Researcher: The antibody Fv covers a patch of loops and strands, rich in serine, threonine and glycine, on a DUF2190 family protein from Alphaproteobacteria.

The target is: MAATHFSGPVQAGTKKDADQTGAANIGSVLLTQTLTLTQNGTTAVTAAFVLPANSQIVGFNVDTVTAWNSGTSDTLTIGTAAAGSQYVGGVSVATAARAAISYTAAELLAMSNIGVNTTVDVTVTPVGTAATAGTTIVTIEYIQAAQ

The starting design is: VH: DVQLQESGPSLVKPSQTLSLTCSVTGDSISNDYRSWIRKFPGNRLEYMGYVYDEERIYYNPSLKSRISITRDTSKNQYYLDLNSVTTEDTATYYCANRELTYWGQGTLVTVSA VL: DIVLTQSPATLSVTPGNSVSLSCRASQSVTFLLHWYQQKSHESPRLLIKYIHQRESGIPSRFSGSGSGTDFTLSINSVETEDFGMYFCQQAKEEPVTFGGGTKLEIK

Predicted complex (target, then binder):
């Protein structure tokens, strides 16, 4: 069975079930991507999702498989550049668990349309003595509207 | 439930060593960094340091020549020793986890002649 | 060491009114700024982490804002159980440091 690969925007549906009287029903595709981040001692670790322009970010799962063990803290942010926080303004990865994430109004606004930004950078920033363990899996959920 | 409880003398004379114990229940002390913080009269908080194991220890530079933080995993306890105390070391001493999300109840130690 | 300066030192308020507490850092702490509450005879309790994220069980009347060096804890419609000390804390550099505190007291 061959796999289907998407290298650009996916055109979902049409307004087939909508009538022509004013409001258009616009089809969309819900997609995911996954990244893994692994400790690098005292060095911050960054990985990026690449999304099509004008994606809407629904949210993130941050699942720490192996707790990070820097001396003071290990904190994950998600933004428009390394160490950026426009989408997620800090969650601890010091515990092997799914992080509870809540978003500010500003973060939700940034997530609602990424414009021409095609990368979403995930960074874990350590503080304190060097980590010797740490693995976190991040999943992004995002929507592409039919164009 | 993780619980932390400080214990030790409430009165220490100047020039002596202040020694405190943090007893941990509900978690192994080997699973996290273990910290000491103190609050002076007048409500100033000072982070003192942490221990994880014999190689991963941090002491606030302001205390480095006087402080020792050690642990005993068989008792699930960790310890603070502060040498050569003065009246300026009078404070409420707390133990806490690495990210300071849970704290012991605190113990007041008075340094006076 | 990063110095955190809190103002005012004491804030008297009638329950039901709203207040804002200020924390200023001597250099940028990025997003690594947290807020604690300490009531009389209790241990410090984490309220807000990473500038604006309420810890579990913290009422929605508490909120945090700011960036870089200037931060604010806001309490909308103060309740009687809110009186006590409030501290900001940075985790950007070792040693972690705390602000001098703001005492919130009944007017």
């Amino acid at each position: 069975m061959a796999a289907t690969h998407f290298s650009g925007p996916v055109q979902a549906g049409t307004k087939k079930d909508a009538d022509q009287t004013g409001a258009a029903n616009i089809g969309s595709v819900l997609l995911t991507q996954t990244l893994t981040l692994t400790q690098n001692g005292t060095t911050a670790v960054t990985a990026a999702f690449v999304l099509p322009a004008n994606s809407q970010i629904v949210g993130f799962n941050v699942d720490t498989v192996t707790a990070w063990n820097s001396g003071t803290s290990d904190t994950l942010t998600i933004g428009t550049a390394a160490a950026g926080s426009q989408y997620v303004g800090g969650v601890s990865v010091a515990t092997a668990a799914r992080a509870a994430i809540s978003y500010t109004a500003a973060e939700l606004l940034a997530m609602s349309n990424i414009g021409v930004n095609t990368t979403v950078d995930v960074t874990v920033t350590p503080v304190g003595t060097a980590a010797t363990a740490g693995t976190t899996i991040v999943t992004i959920e995002y929507i592409q509207a039919a164009q | 439930d993780v619980q932390l409880q400080e214990s030790g003398p409430s009165l220490v004379k100047p020039s002596q060593t202040l020694s405190l114990t943090c007893s941990v229940t509900g978690d192994s002390i080997s699973n996290d960094y273990r910290s000491w913080i103190r609050k002076f009269p007048g409500n100033r908080l000072e982070y003192m340091g942490y221990v994880y194991d014999e190689e991963r220890i941090y002491y606030n530079p302001s205390l480095k020549s006087r402080i020792s933080i050690t642990r005993d995993t068989s008792k699930n306890q960790y310890y603070l020793d502060l040498n050569s105390v003065t009246t300026e070391d009078t404070a409420t001493y707390y133990c806490a986890n690495r990210e300071l999300t849970y704290w012991g109840q605190g113990t007041l130690v008075t340094v006076s002649a | 060491d990063i110095v955190l300066t809190q103002s005012p030192a004491t804030l008297s308020v009638t329950p039901g009114n709203s207040v804002s507490l200020s924390c200023r850092a001597s250099q940028s702490v990025t997003f690594l700024l947290h807020w604690y509450q300490q009531k009389s005879h209790e241990s410090p309790r984490l309220l807000i982490k990473y500038i604006h994220q309420r810890e579990s069980g913290i009422p929605s009347r508490f909120s945090g804002s700011g960036s870089g060096t200037d931060f604010t804890l806001s309490i909308n419609s103060v309740e009687t159980e809110d009186f006590g000390m409030y501290f900001c804390q940075q985790a950007k550099e070792e040693p972690v440091t705390f602000g001098g505190g703001t005492k919130l007291e009944i007017k």

Modeller: All structures and binding changes here are computed predictions, not measurements. Numbering is sequential along each chain, with binder residues marked VH or VL.

Researcher: What's the effect of VH Ser30Thr on binding?

Modeller: Predicted to be neutral. Neither side chain at this CDR-H1 position keeps a target contact. The starting design remains the template, meaning the best design so far.

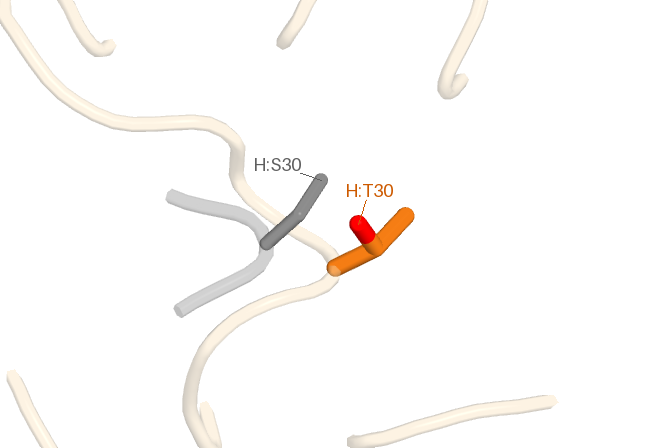
VH Ser30Thr, with the old side chain gray and the new orange; target residues, otherwise blue, are too distant to appear. Each close-up shows one of several predicted models, with close polar atoms joined by dashes; the text counts only contacts that most of the models share.

Researcher: Could VH Tyr33Ile/Tyr52Asn cost the binder some grip?

Modeller: No, the predicted grip tightens, and both edits enter the template. In CDR-H1, VH Tyr33 lies against target Asn69, Ser70 and Gly71 and hydrogen-bonds to Asn69 and Thr129; isoleucine only grazes the Asn69 loop. In CDR-H2, VH Asn52 bonds to the target's Asn69 backbone, where tyrosine has no lasting contact. VH Tyr50 adds a bond to target Thr129, and VH Arg56 trades target Thr132 for the Asn69 and Ala130 backbones. Less bulk may let CDR-H2 settle in, though neither edit can be credited alone.

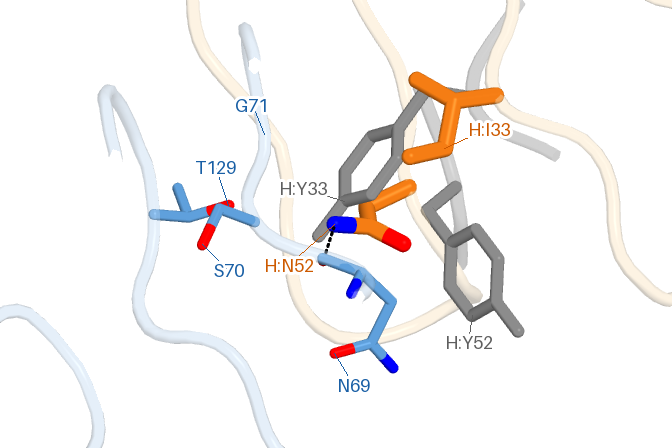
VH Tyr33Ile/Tyr52Asn beside target Asn69, Ser70, Gly71 and Thr129.

Researcher: Is VH Ile33His/VL Lys92Gly likely to be harmful?

Modeller: No, it's predicted neutral, so the template stays. Histidine turns light contact into a bond to the target's Ser70 backbone and rests on Gly71. VH Glu54 gains target Thr132, but VH Arg56 loses its bond to target Asn69, perhaps offsetting the gains. VL position 92, in CDR-L3, skims target Val127 either way.

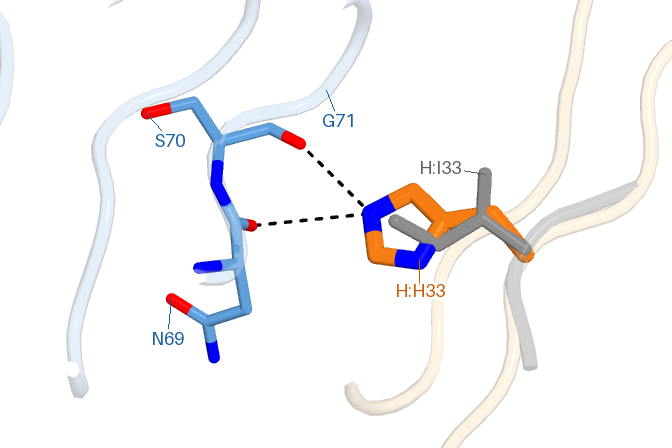
VH Ile33His beside target Asn69, Ser70 and Gly71.

Researcher: Does VL Tyr50Asn/Gln53Arg weaken or strengthen the grip?

Modeller: It weakens the modelled grip and is dropped. In CDR-L2, VL Tyr50 covers target Thr75, Gly90 and Val91, which asparagine hardly reaches. Arginine keeps glutamine's bond to the target's Gly90 backbone, adding one to Ser102 and a salt bridge to Glu107. These polar gains apparently cannot replace the ring.

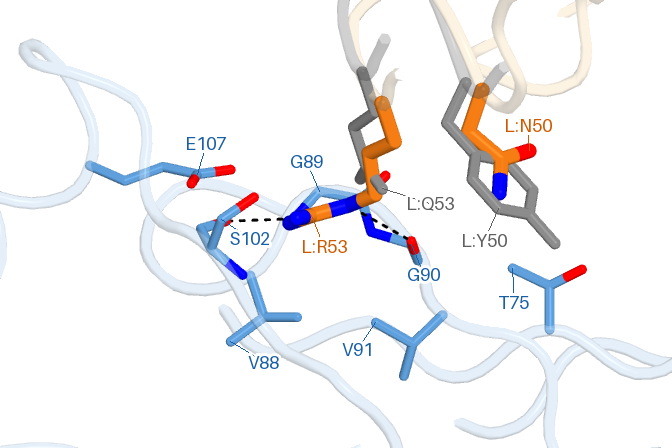
VL Tyr50Asn/Gln53Arg near target Thr75, Gly90, Val91, Ser102 and Glu107.

Researcher: Does VL Gln53Trp weaken or strengthen binding?

Modeller: It greatly weakens predicted binding, so glutamine stays. Tryptophan leans on target Gly89, Gly90 and Ser102 but gives up the Gly90 backbone bond. That backbone seems to suit a slim polar partner better than a bulky ring.

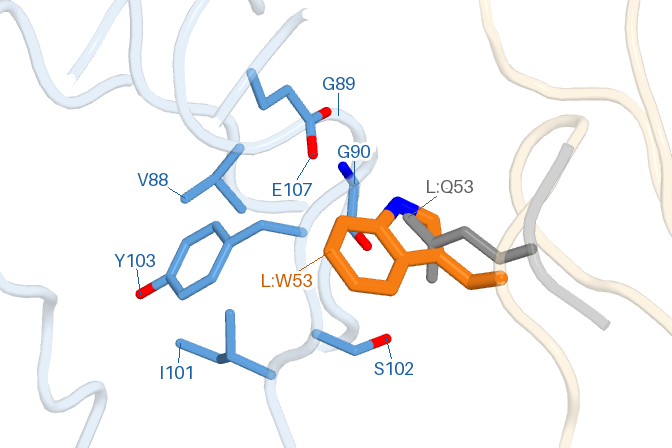
VL Gln53Trp near target Gly89, Gly90 and Ser102.

Researcher: Does VH Ile33Thr/Ile57Thr leave binding intact?

Modeller: No, it impairs computed binding and isn't kept. VH Thr33 no longer brushes target Asn69, and VH Thr57, in CDR-H2, loses a faint touch on target Thr129. VH Asp53 and Glu54 gain bonds to target Asn69 and Thr132, while VH Arg56 loses its Asn69 bond. These mixed changes don't clearly explain the decline.

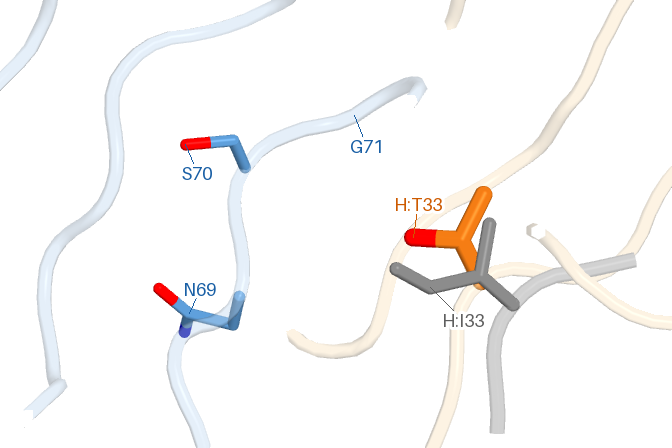
VH Ile33Thr beside target Asn69, Ser70 and Gly71.

Researcher: What's the effect of VL Phe31Ile?

Modeller: Positive in the prediction, and it joins the template. In CDR-L1, phenylalanine spans target Thr75, Thr77 and Gly90, whereas isoleucine keeps only Thr77. The contacts alone don't explain the gain; a compact, branched side chain may fit this surface more easily.

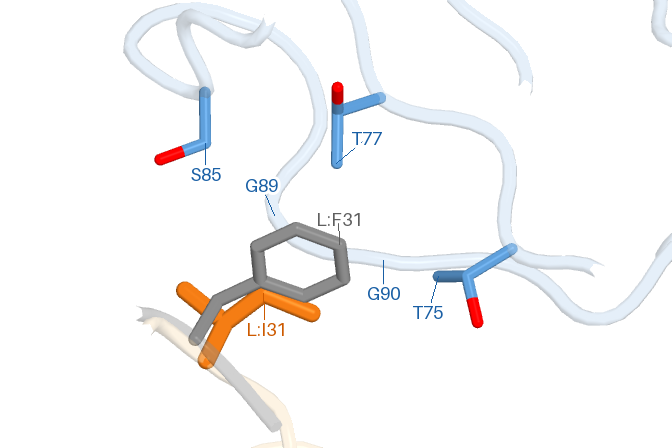
VL Phe31Ile near target Thr75, Thr77 and Gly90.

Researcher: Could VL Lys92Gly/Glu94Ser cost some grip?

Modeller: Yes, the modelled grip loosens, and the template stands. In CDR-L3, serine keeps glutamate's bond to target Thr72 but loses contact with Gly128, while VL position 92 still skims target Val127. New bonds from VH Asn52 and the VL Ala91 backbone don't compensate. Glutamate's reach may matter, though this trial doesn't isolate it.

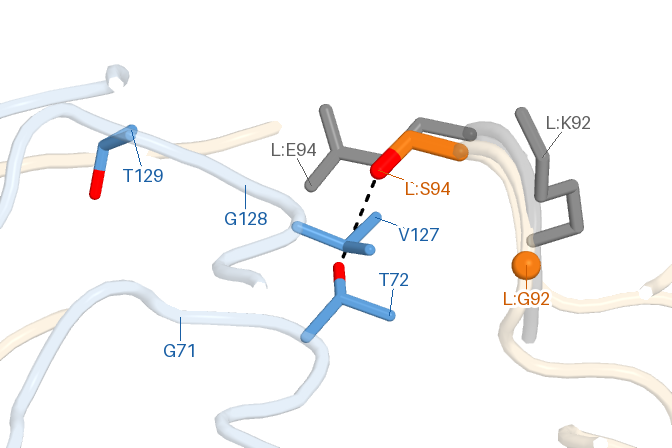
VL Lys92Gly/Glu94Ser near target Thr72, Val127 and Gly128.

Researcher: Is VH Arg98Pro/VL Ile31Trp likely to be harmful?

Modeller: Yes, it's predicted harmful and is discarded. In CDR-H3, VH Arg98 bonds to the target's Trp68 and Ser70 backbones and forms a salt bridge with Asp74. Proline, lacking charge and hydrogen-bond donors, keeps only contact with target Gly71. Tryptophan adds target Thr75, but VL Leu32 loses it. Losing arginine's network is the likelier cause.

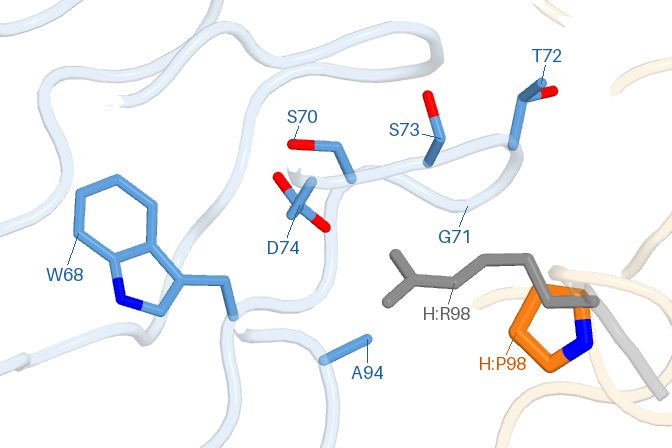
VH Arg98Pro near target Trp68, Ser70, Gly71 and Asp74.

Researcher: Would VL Tyr50Gly weaken or strengthen the grip?

Modeller: It weakens the predicted grip severely, so tyrosine stays. The ring's contacts with target Thr75, Gly90 and Val91 and its bond to the Ser92 backbone shrink to a faint touch on Gly90. VL Gln53 also shifts its bond from target Gly90 to Ser102. This lone edit suggests the tyrosine anchors CDR-L2.

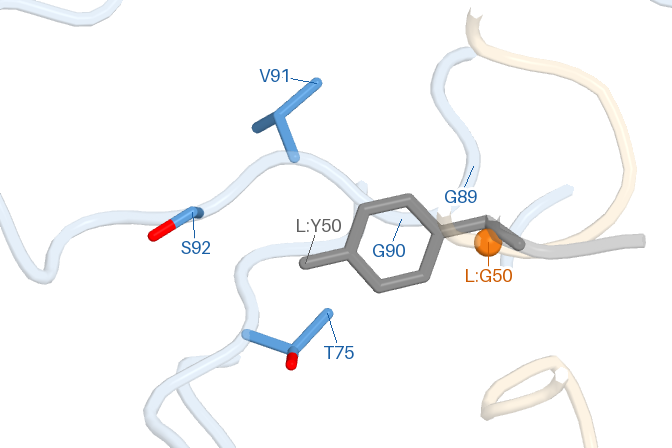
VL Tyr50Gly near target Thr75, Gly90, Val91 and Ser92.

Researcher: Does VH Tyr50Lys/VL Glu94Asp weaken or strengthen binding?

Modeller: It weakens computed binding, and neither edit is kept. VH Tyr50, in CDR-H2, rests on target Gly71 and Thr129 and bonds to the latter; lysine bonds to Gly71 and Thr72 instead. The shorter aspartate holds target Thr72 but misses Gly128. Both edits withdraw from the same target loop, which may explain the loss.

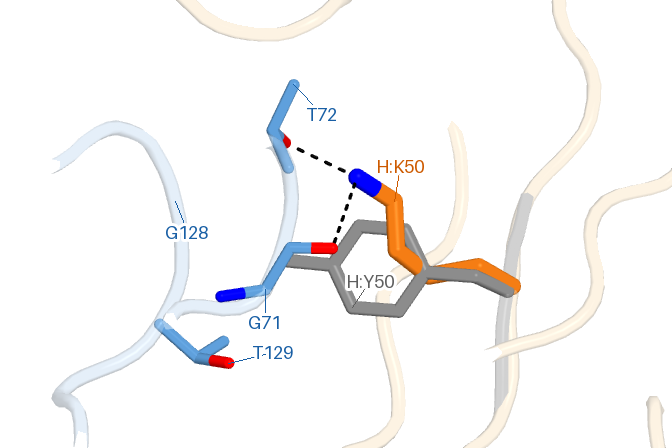
VH Tyr50Lys near target Gly71, Thr72, Gly128 and Thr129.

Researcher: Does VH Asn52Gln/VL Ile31Tyr leave binding intact?

Modeller: No, predicted binding suffers, and the template is unchanged. Glutamine bonds to the target's Asn69 backbone, a contact VH Asn52 doesn't hold steadily in this template. Tyrosine adds target Thr75 and Gly90 to Thr77, much like the earlier phenylalanine. The extra contacts don't explain a loss, though a ring may again fit less well.

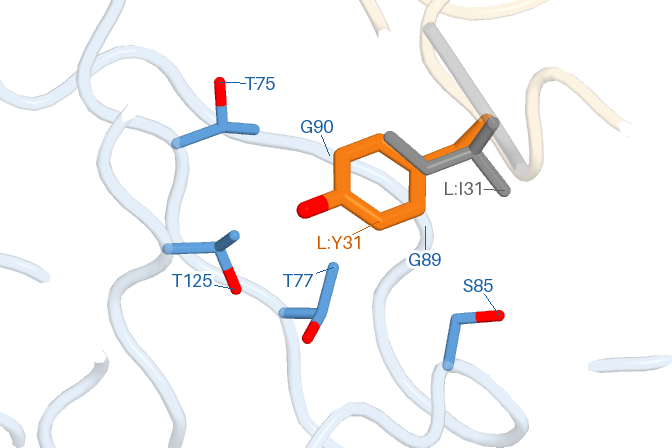
VL Ile31Tyr near target Thr75, Thr77 and Gly90.

Researcher: What's the effect of VH Arg34Trp/VL Ala91Pro?

Modeller: Positive, as modelled, and both enter the template. VH position 34, in CDR-H1, has no stable target contact before or after. In CDR-L3, proline grazes target Thr72, Ser73 and Val127, as alanine does. Elsewhere, VH Asn52 regains its bond to target Asn69, and VL Ile31 reaches target Gly89. Either edit might act indirectly by shaping the loops.

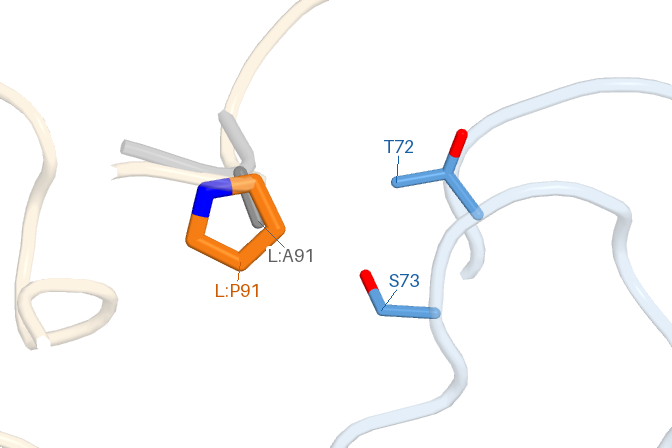
VL Ala91Pro beside target Thr72 and Ser73.

Researcher: Could VH Arg98Asn/VL Tyr50Arg cost some grip?

Modeller: Yes, the predicted grip loosens drastically, and the pair is rejected. It removes both the salt bridge to target Asp74 and the ring over Thr75, Gly90 and Val91, plausibly an anchor on each binder chain. The binder's placement becomes too uncertain to describe new contacts.

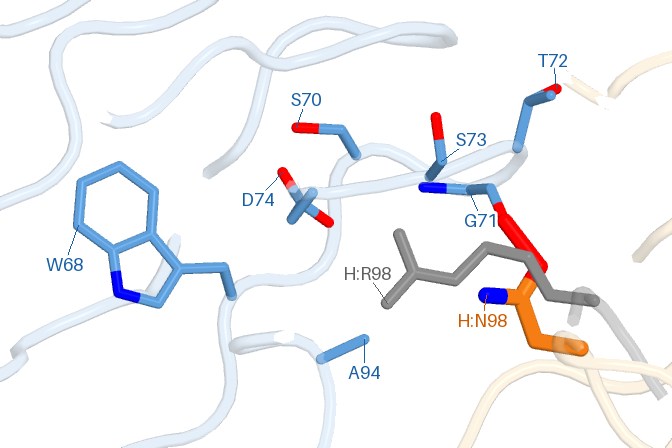
VH Arg98Asn with target Trp68, Ser70 and Asp74.

Researcher: Is VL Val96Ile likely to be harmful?

Modeller: No, it's expected to be neutral, and valine stays. The larger side chain in CDR-L3 firms up a marginal contact with target Thr72, without evident benefit.

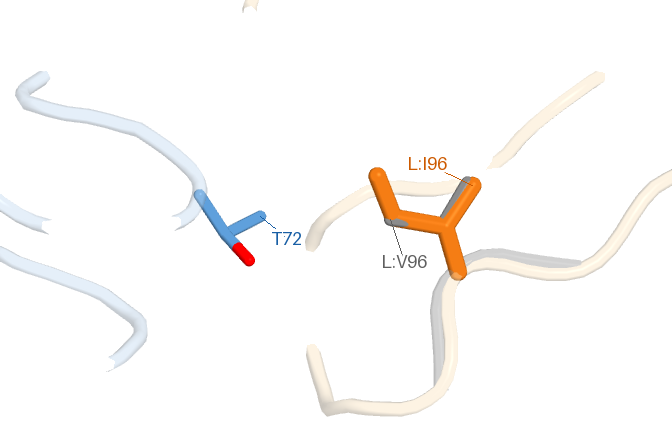
VL Val96Ile beside target Thr72.

Researcher: Does VH Tyr50Trp/VL Glu94Tyr weaken or strengthen the grip?

Modeller: It sharply weakens the modelled grip and is dropped. Tryptophan still lies on target Gly71 and Thr129 but loses the Thr129 hydrogen bonds. VL Tyr94 retains target Thr72 and Gly128. Neighboring bonds rearrange: despite some gains, VH Asn52, Arg56 and Arg98 lose bonds to target Asn69, Thr132 and Ser70, respectively. The added bulk may disturb this polar network.

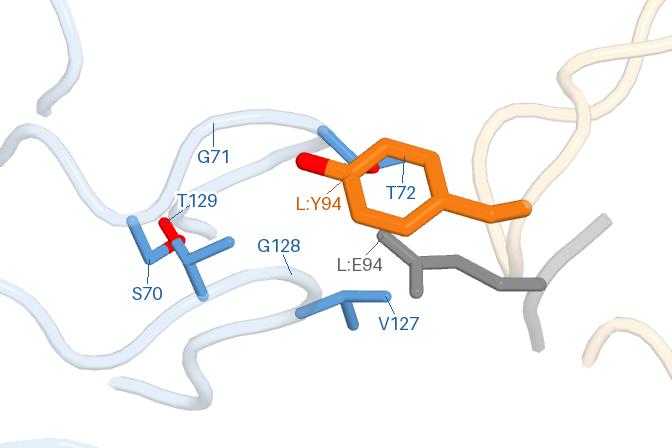
VL Glu94Tyr near target Thr72, Gly128 and Thr129.

Researcher: Which design comes out best?

Modeller: The one carrying VH Tyr33Ile/Arg34Trp/Tyr52Asn and VL Phe31Ile/Ala91Pro. It's predicted to bind far better than the start, with a confidently modelled interface.

Its sequence is: VH: DVQLQESGPSLVKPSQTLSLTCSVTGDSISNDIWSWIRKFPGNRLEYMGYVNDEERIYYNPSLKSRISITRDTSKNQYYLDLNSVTTEDTATYYCANRELTYWGQGTLVTVSA VL: DIVLTQSPATLSVTPGNSVSLSCRASQSVTILLHWYQQKSHESPRLLIKYIHQRESGIPSRFSGSGSGTDFTLSINSVETEDFGMYFCQQPKEEPVTFGGGTKLEIK

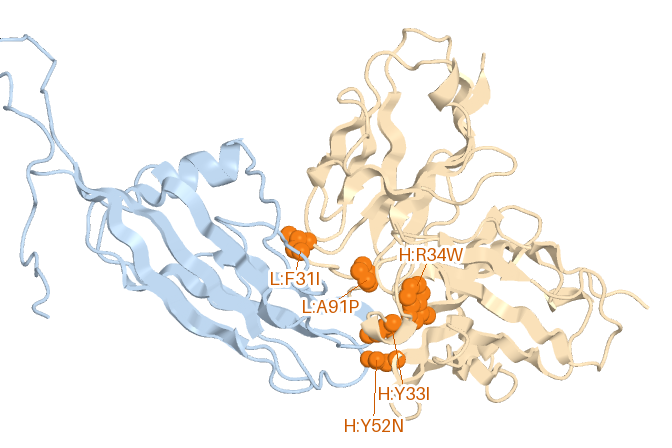
The whole final complex, with the target pale blue, the binder pale orange and changed side chains as orange spheres.

Researcher: What does this target want from a binder?

Modeller: The predictions favor hydrogen bonds to its loop backbones, supported by well-placed tyrosines. The clearest cases are VL Tyr50, covering target Thr75, Gly90 and Val91, and VL Gln53, bonding to target Gly90. Paired edits also support VH Arg98 for its charge opposite target Asp74, VH Tyr50 for its bonds to target Thr129, and VL Glu94 for its reach across target Thr72 and Gly128.

They also favor compact isoleucine at VL 31, and two pairs: VH Ile33 with Asn52, and VH Trp34 with VL Pro91. They argue against stripping the anchors, placing rings at VL 31 or 53, or enlarging VH 50 and VL 94 together. Extra contacts alone don't ensure better predicted binding.